# Designing a minibinder for a phage DUF3168 protein

The target is a DUF3168 domain-containing protein from an uncultured Caudovirales phage.

Target sequence: MYIAELVQSQLLAVSGLTKVAADLRVAGDVLPVIVYEVESDDTVDMITGGEIAWKGIVRITCISTSLTAAIGLADAVRIGVHQQTWASTYATCYMCTVTDQKNNLIDDGAPGLLDVSRSVTLTLQIFYKDN

Starting binder: SKRKELEELIKKAEKRRSQVENLDLDIPEDEFMAMYNMTMDILNKIAKKADKLEKNKKLKGKVKDLKKLIKEIKKLFNEKKKLRQ

Backbone model:
């Protein structure tokens, strides 16, 4: 399943960033950054009765040095994915819904930029199929 | 063969018609729209393949029938979309 490639493709297209990270740990010392994490990836038997599409849950964390900047990134992401369709090389999104948004600090005592970063987390529900 | 390819496209389109006819309208909006968008994508791909087959004069009549079926399915799904609004 190519949900990670599908999501990364759209995040790069709508954010204006040159890099989007698959893991918070690799976000490192470069801000602003968008980190995505695939939470679940379920098969859905839609109207086809035997043709399978996937339903994915993806968390998107927009991280910056200020709350205003993090909100700006989250807004660009929301506009670019909410109720949108898009295709990447390996997959097609047929509907994406932003189901939750929350403001959070990424602070677990880890050294580096995570001590004082401001972030906004979006939860996406994605109906998609591999190409 | 081109005839067999066309028969498979017709079968796929007829399967989609049945599924749209039997669609449960009492599903969440995002799920309905996902099904709608996926179905339109499938039908558009069938139509593109049918266009390539239309150059065979022996198949032209059946290709025209397939294109009409695709239009009817799209119309049906659009009518169901209106019923949800």
């Amino acid at each position: 399943m190519y949900i990670a490639e599908l999501v990364q493709s759209q995040l790069l297209a709508v954010s204006g960033l040159t890099k989007v990270a698959a893991d918070l740990r690799v976000a490192g010392d470069v801000l602003p950054v968008i980190v995505y994490e695939v939470e679940s990836d379920d098969t859905v038997d839609m109207i086809t009765g035997g043709e399978i599409a996937w339903k994915g849950i993806v968390r998107i964390t927009c991280i910056s040095t200020s709350l205003t900047a993090a909100i700006g990134l989250a807004d660009a992401v929301r506009i670019g994915v909410h109720q949108q369709t898009w295709a990447s090389t390996y997959a097609t999104c047929y509907m994406c819904t932003v189901t939750d948004q929350k403001n959070n600090l990424i602070d677990d005592g880890a050294p580096g930029l995570l001590d004082v970063s401001r972030s906004v987390t979006l939860t996406l529900q994605i109906f998609y199929k591999d190409n | 063969s081109k005839r067999k390819e066309l028969e498979e496209l017709i079968k796929k389109a007829e399967k989609r018609r049945s599924q749209v006819e039997n669609l449960d309208l009492d599903i969440p909006e995002d799920e309905f729209m996902a099904m709608y968008n996926m179905t339109m994508d499938i039908l558009n791909k069938i139509a593109k393949k049918a266009d390539k087959l239309e150059k065979n004069k022996k198949l032209k009549g059946k290709v025209k029938d397939l294109k009409k079926l695709i239009k009817e399915i799209k119309k049906l799904f659009n009518e169901k979309k209106k019923l949800r609004q």

All structures here are computed, and every gain, loss or tie in binding is a prediction rather than a measurement.

## E31I

Binder residue E31, in helix 2, just grazes the target's F127. True or false: E31I strengthens binding?

False; predicted binding gets much weaker, and the starting binder remains the working design. The variant cannot be placed reliably on the target. Isoleucine might seem a natural partner for an aromatic ring, but the glutamate's charge or its greater ease in a helix may matter more.

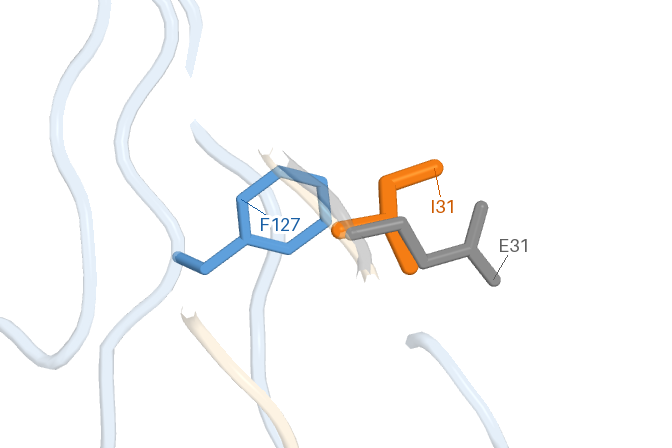
E31I beside target F127, with the variant overlaid on the earlier pose and, as in all close-ups, the old side chain gray, the new one orange and target residues blue. In every panel, a dashed line is a polar contact in that particular model; the text follows the consensus of the predictions, so the two can differ.

## D41W

The binder's D41, also in helix 2, lies against target Y94 and hydrogen bonds to it. How would you characterise the outcome of D41W?

Predicted binding is impaired, so the substitution is dropped. No dependable pose emerges. Tryptophan probably cannot reproduce the short aspartate's hydrogen bond, and its bulk may be hard to accommodate.

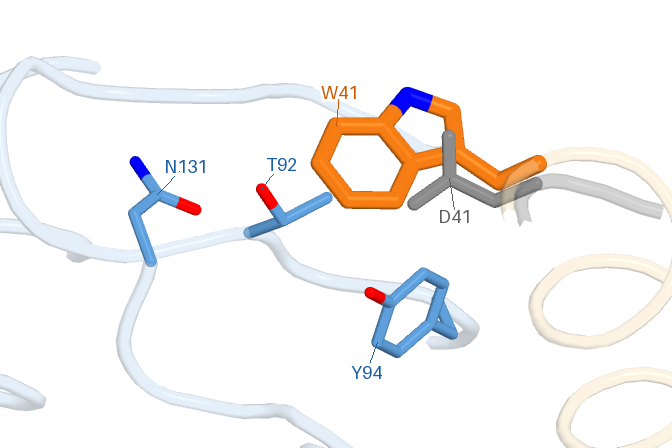
D41W with target residues T92, Y94 and N131.

## I42M

I42, in the binder's helix 2, only brushes target E51. What does I42M do to affinity?

It raises predicted affinity, and this variant becomes the working design. M42 makes no consistent contact of its own, but binder R16 now packs against target I47, and binder M38 against target A53. The benefit may be indirect, with a flexible, unbranched side chain letting its neighbours settle.

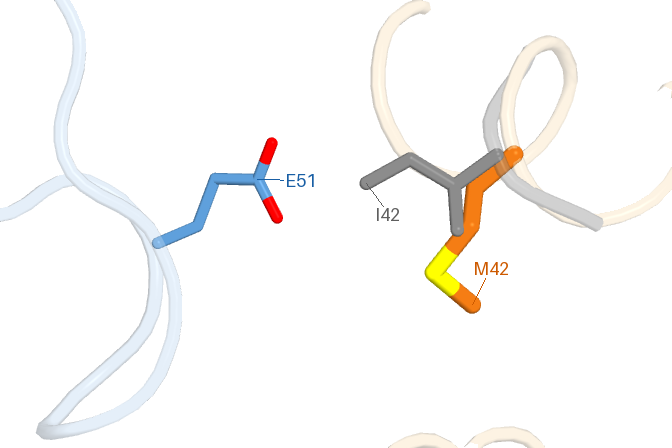
I42M near target E51.

## N37W

N37, in helix 2 of the binder, touches target T85 and Y94 and hydrogen bonds to the Y94 backbone. What consequence does N37W have for binding?

Essentially none is predicted, and N37 stays. Tryptophan touches the same two residues without the hydrogen bond, while binder A34 gains contact with target Y94. Extra packing may offset the lost polar interaction.

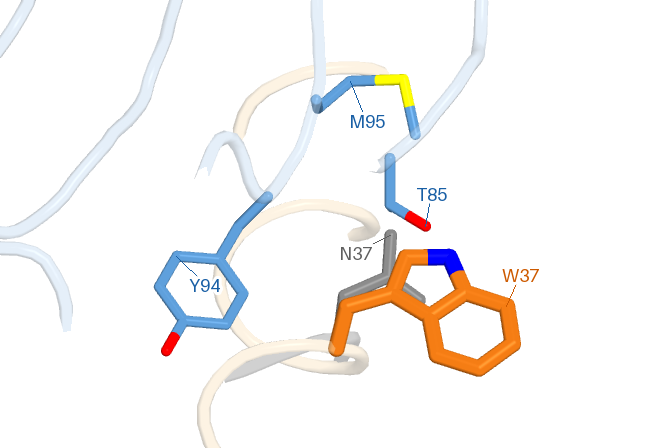
N37W with target T85, Y94 and M95.

## D41N

D41N replaces the binder aspartate that packs against and hydrogen bonds to target Y94 with its neutral amide counterpart. Is this variant a stronger or weaker binder than the working design?

It is predicted to be far weaker and is set aside. N41 keeps both interactions with Y94, yet the binder's pose shifts. Since tryptophan also loses here, the carboxylate itself may matter, perhaps as a stronger hydrogen bond acceptor.

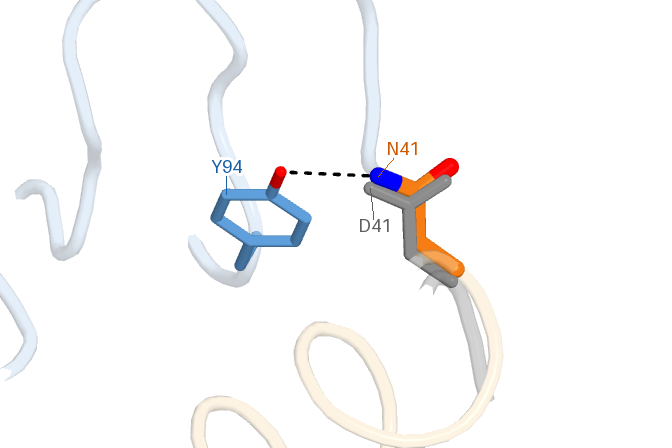
D41N beside target Y94.

## R16I

The binder's R16, in helix 1, rests on target I47 and forms a salt bridge with target E51. Does R16I strengthen the binder's hold?

Yes, predicted binding improves, and R16I joins I42M in the working design. I16 packs against target G49, as does binder K15, and binder K12 takes over the salt bridge to E51. Contacts from binder M33 to target M95 and from binder M38 to E51 disappear. A shorter, uncharged side chain may let helix 1 sit closer to this glycine-rich target loop.

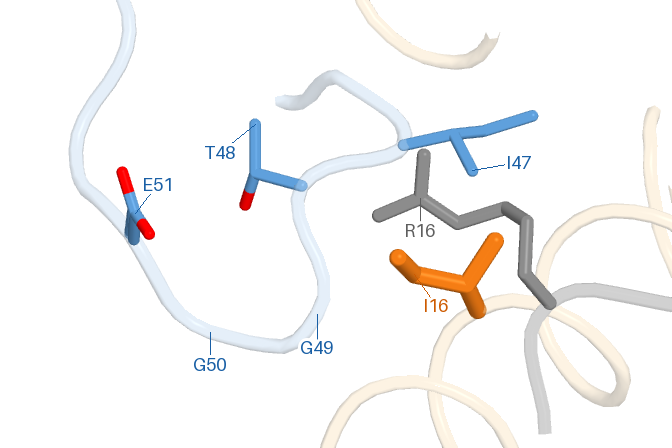
R16I against the target loop from I47 to E51.

## K2E

K2, at the start of the binder's helix 1, has no lasting contact with the target. True or false: reversing its charge with K2E strengthens binding?

False; predicted binding is essentially unchanged, and K2 is retained. E2 makes no regular contact either, and only some packing elsewhere rearranges. The position is probably too remote for its charge to matter.

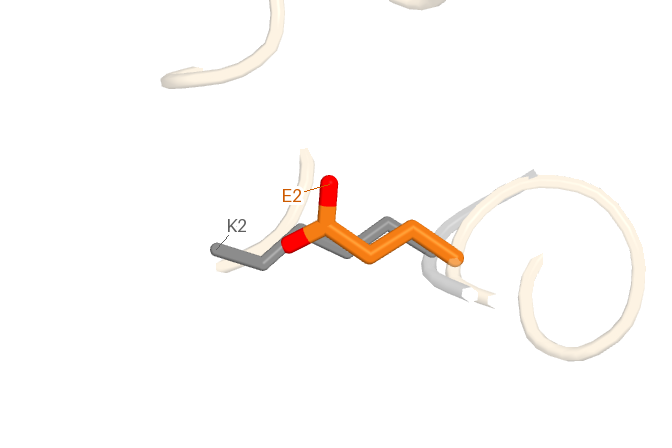
K2E, with no target residue near enough to be drawn.

## E31R

In the working design, binder E31 packs against target F127. How does binding fare with E31R?

It is severely impaired in the prediction, which finds no trustworthy pose, so E31 stays. A hydrophobic and a positive replacement have now both lost heavily. The acidic group is a plausible common factor, although contact with F127 alone does not explain it.

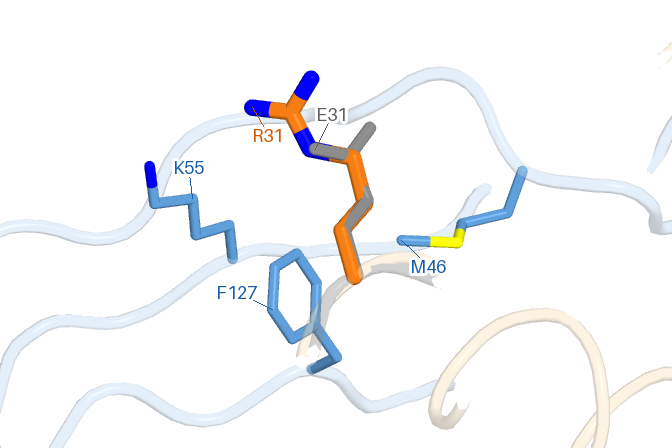
E31R with target M46, K55 and F127, the variant overlaid on the earlier pose.

## K45P

Binder K45, in helix 2, makes only glancing contact with target Y94. What does K45P do to affinity?

It sharply reduces predicted affinity and is discarded. P45 has no stable target contact. Binder M38 trades target T48 and K129 for F127 and Y128, and binder K12 loses its packing against target E51. Proline lacks the backbone NH that a helix needs, so it probably distorts the helix carrying much of the interface.

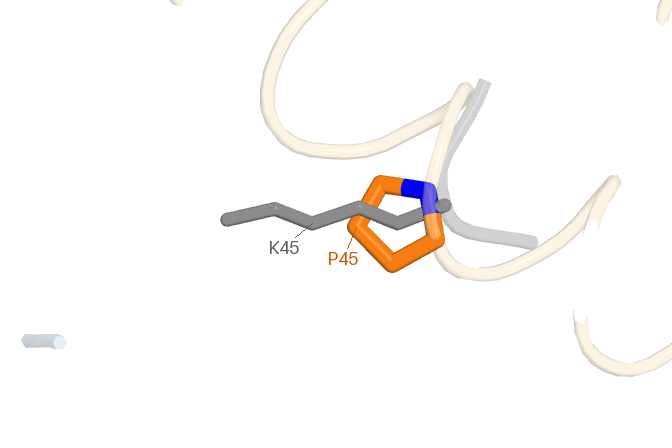
K45P with the earlier binder overlaid on the new pose and no target residue close enough to show.

## T39F

T39, in the binder's helix 2, packs against target I47 and hydrogen bonds to its backbone. What follows from T39F?

Predicted binding becomes much weaker, so threonine is kept. F39 loses the hydrogen bond and only skims target M46 and T48. Binder Q19 and V20 both lose contact with I47, and Q19 also loses its bond to the target's G49 backbone. The large ring probably pushes the loop out of its seat.

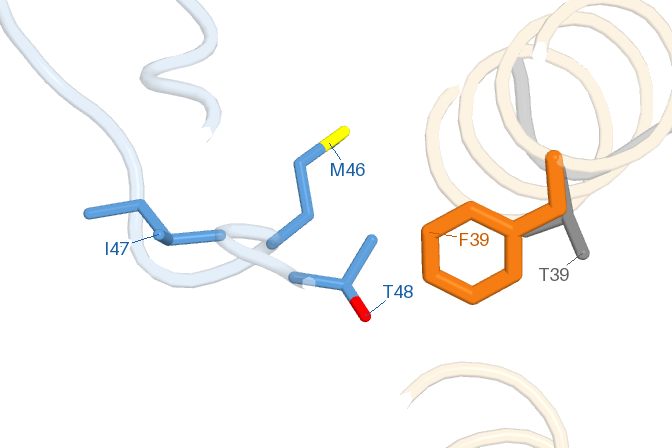
T39F with target M46, I47 and T48.

## M35N

The binder's M35, in helix 2, lies against target M46 and I47. Does M35N make a stronger or weaker binder than the working design?

A stronger one, by prediction, and M35N is carried forward with I42M and R16I. Asparagine preserves both contacts and adds a hydrogen bond to the I47 backbone. Binder M38 gains target F127 and Y128 while leaving T48, and binder T39 stops packing against I47. The likely advantage is that the amide satisfies a backbone polar group that methionine could only cover.

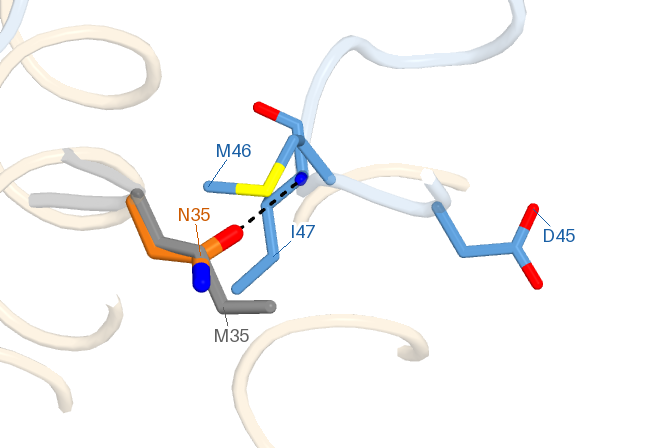
M35N with target D45, M46 and I47.

## A34R

Binder A34, in helix 2, sets its methyl group against target F127. Does A34R tighten binding?

No, predicted binding gets far weaker, and alanine stays. The modelling cannot settle on a pose for this variant. A long, charged side chain probably has no room where the helix lies so close to the target's strand.

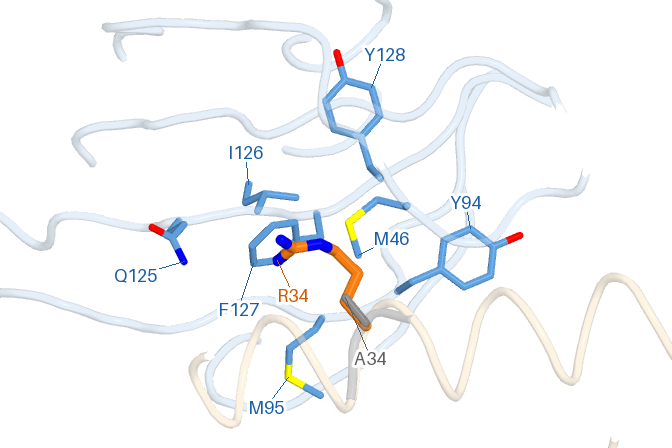
A34R overlaid on the earlier pose, among target M46, Y94, M95 and Q125 to Y128.

## Q19E

Q19, in the binder's helix 1, packs against target I47 and hydrogen bonds to the backbone of T48 and G49. True or false: Q19E strengthens binding?

False; predicted binding holds about level, and Q19 is kept. Glutamate makes the same contacts, while binder M42 moves from target E51 to I47. Both side chains can accept hydrogen bonds at the same reach, which seems to count for more than charge.

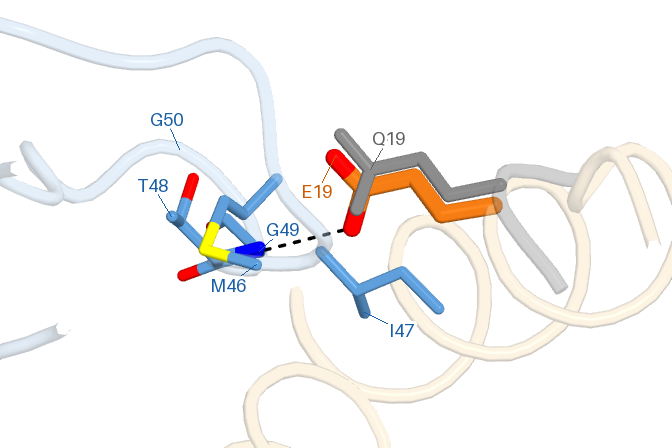
Q19E beside the target loop from M46 to G50.

## K45I

K45I places a branched hydrophobic residue where the binder's lysine scarcely reaches target Y94. How would you describe its effect?

Predicted binding is about the same, and the working design stands. I45 finds no regular partner, and binder M42 swaps target E51 for K129. The lysine appears dispensable, which supports the idea that proline's harm comes through the backbone.

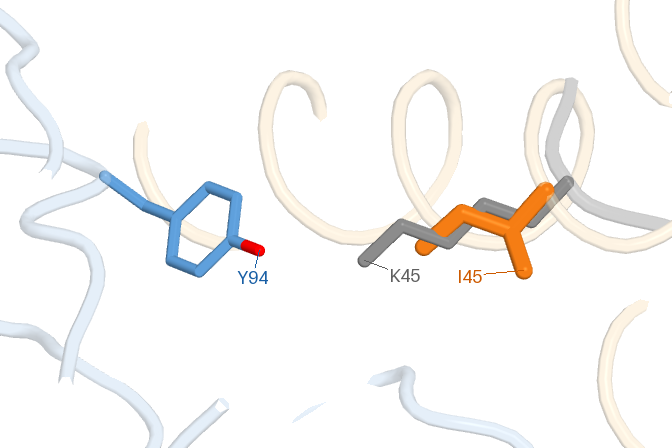
K45I near target Y94.

## A34V

A34V adds two methyl groups to the binder alanine that sits against target F127. What happens to affinity?

Predicted affinity falls steeply, and the variant is dropped. V34 touches target M95 as well as F127, and a few other contacts appear. However, binder K15 and I16 lose target G49, and binder Q19 slips from target I47 to T48. Even modest bulk here seems to tilt helix 1 away from the loop. Together with the arginine result, this suggests that position 34 needs to be small.

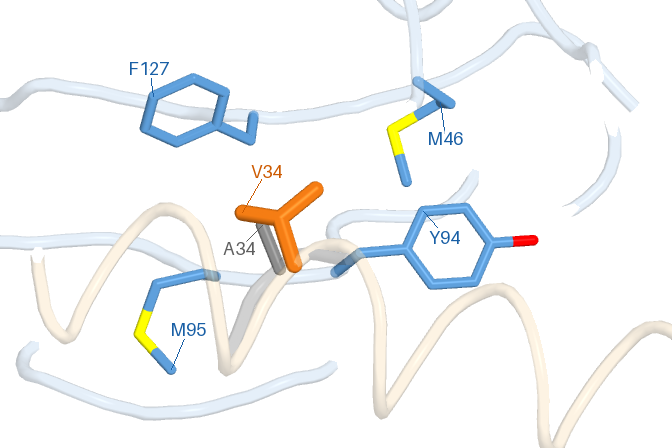
A34V with target M46, Y94, M95 and F127.

## L23I

L23, in the loop after the binder's helix 1, packs against target I47. What consequence does L23I have?

The prediction shows no real change, so leucine remains. Isoleucine makes the same contact, suggesting that either shape supplies enough hydrophobic surface.

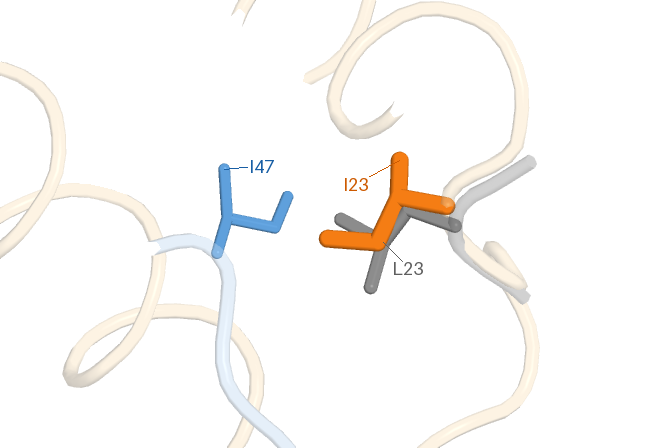
L23I against target I47.

## K15I

Binder K15, in helix 1, lies along target G49 and G50. Is the K15I variant stronger or weaker than the working design?

Neither; it is predicted to be about on par and is not adopted. I15 touches only G49, and binder M42 loses target E51. Glycines offer no charged partner, so the lysine probably contributes mainly through its carbon chain, which isoleucine can partly replace.

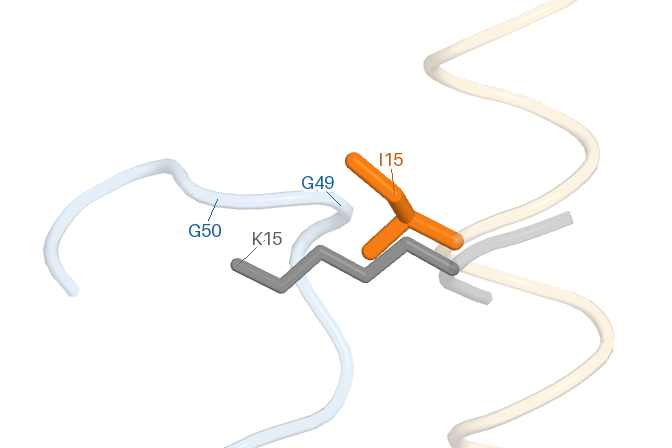
K15I with target G49 and G50.

## I16Q

The binder's I16 rests against target G49. Does I16Q strengthen the hold on the target?

No, predicted binding stays roughly where it was, and I16 is kept. Glutamine packs against target I47, T48 and G49, and both it and binder T39 gain hydrogen bonds to the I47 backbone. Among other shifts, binder M38 loses target F127 and Y128, perhaps cancelling those gains. Since glutamine matches isoleucine, the earlier improvement probably owes more to removing arginine than to adding hydrophobicity.

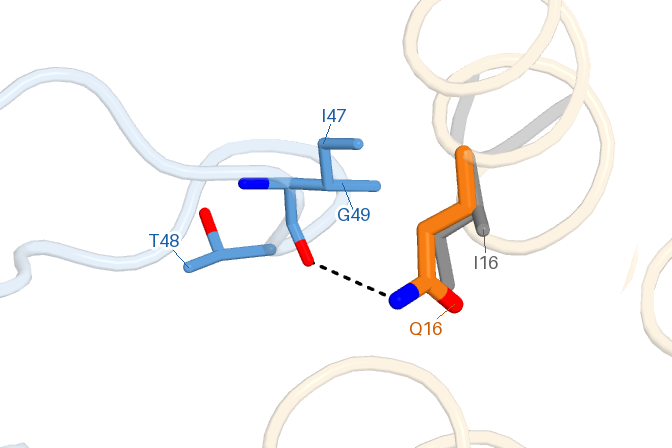
I16Q with target I47, T48 and G49.

## What the target wants from a binder

The best design combines I42M, R16I and M35N. It is predicted to bind far better than the starting binder, and its interface is modelled with confidence.

Final binder: SKRKELEELIKKAEKIRSQVENLDLDIPEDEFMANYNMTMDMLNKIAKKADKLEKNKKLKGKVKDLKKLIKEIKKLFNEKKKLRQ

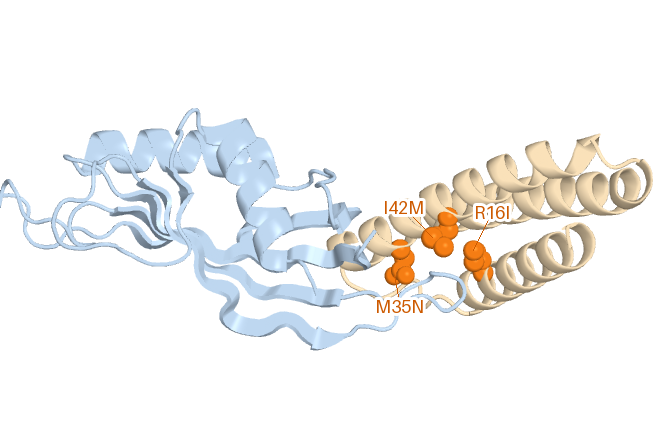
The final complex, with the target pale blue, the binder pale orange and the side chains that differ from the start as orange spheres.

The predictions favor a binder that grips the target's loop from M46 to E51 while laying helix 2 across the strands bearing Y94 and F127.

At the loop, binder V20, L23 and F77 give target I47 hydrophobic company, and isoleucine serves equally at 23. The loop's backbone suits polar partners: asparagine at binder position 35, and glutamine or glutamate at 19. Position 16 does better with isoleucine or glutamine than with arginine, leaving binder K12 to pair with target E51. Methionine is preferred to isoleucine at 42, where it ends up touching target T48 and E51.

Along the strands, the predictions favor a small alanine at binder position 34 against target F127, and the original acidic residues at 31 and 41. Binder M38 spans target M46, A53, Y94 and F127 to K129, and binder D30 hydrogen bonds to target T97 and Q125, though neither is varied here. Binder positions 2, 15, 37 and 45 each tolerate a quite different side chain, without predicted gain.

The changes to avoid are added bulk at binder position 34, a large ring in place of T39, loss of the carboxylate at 31 or 41, and proline within helix 2.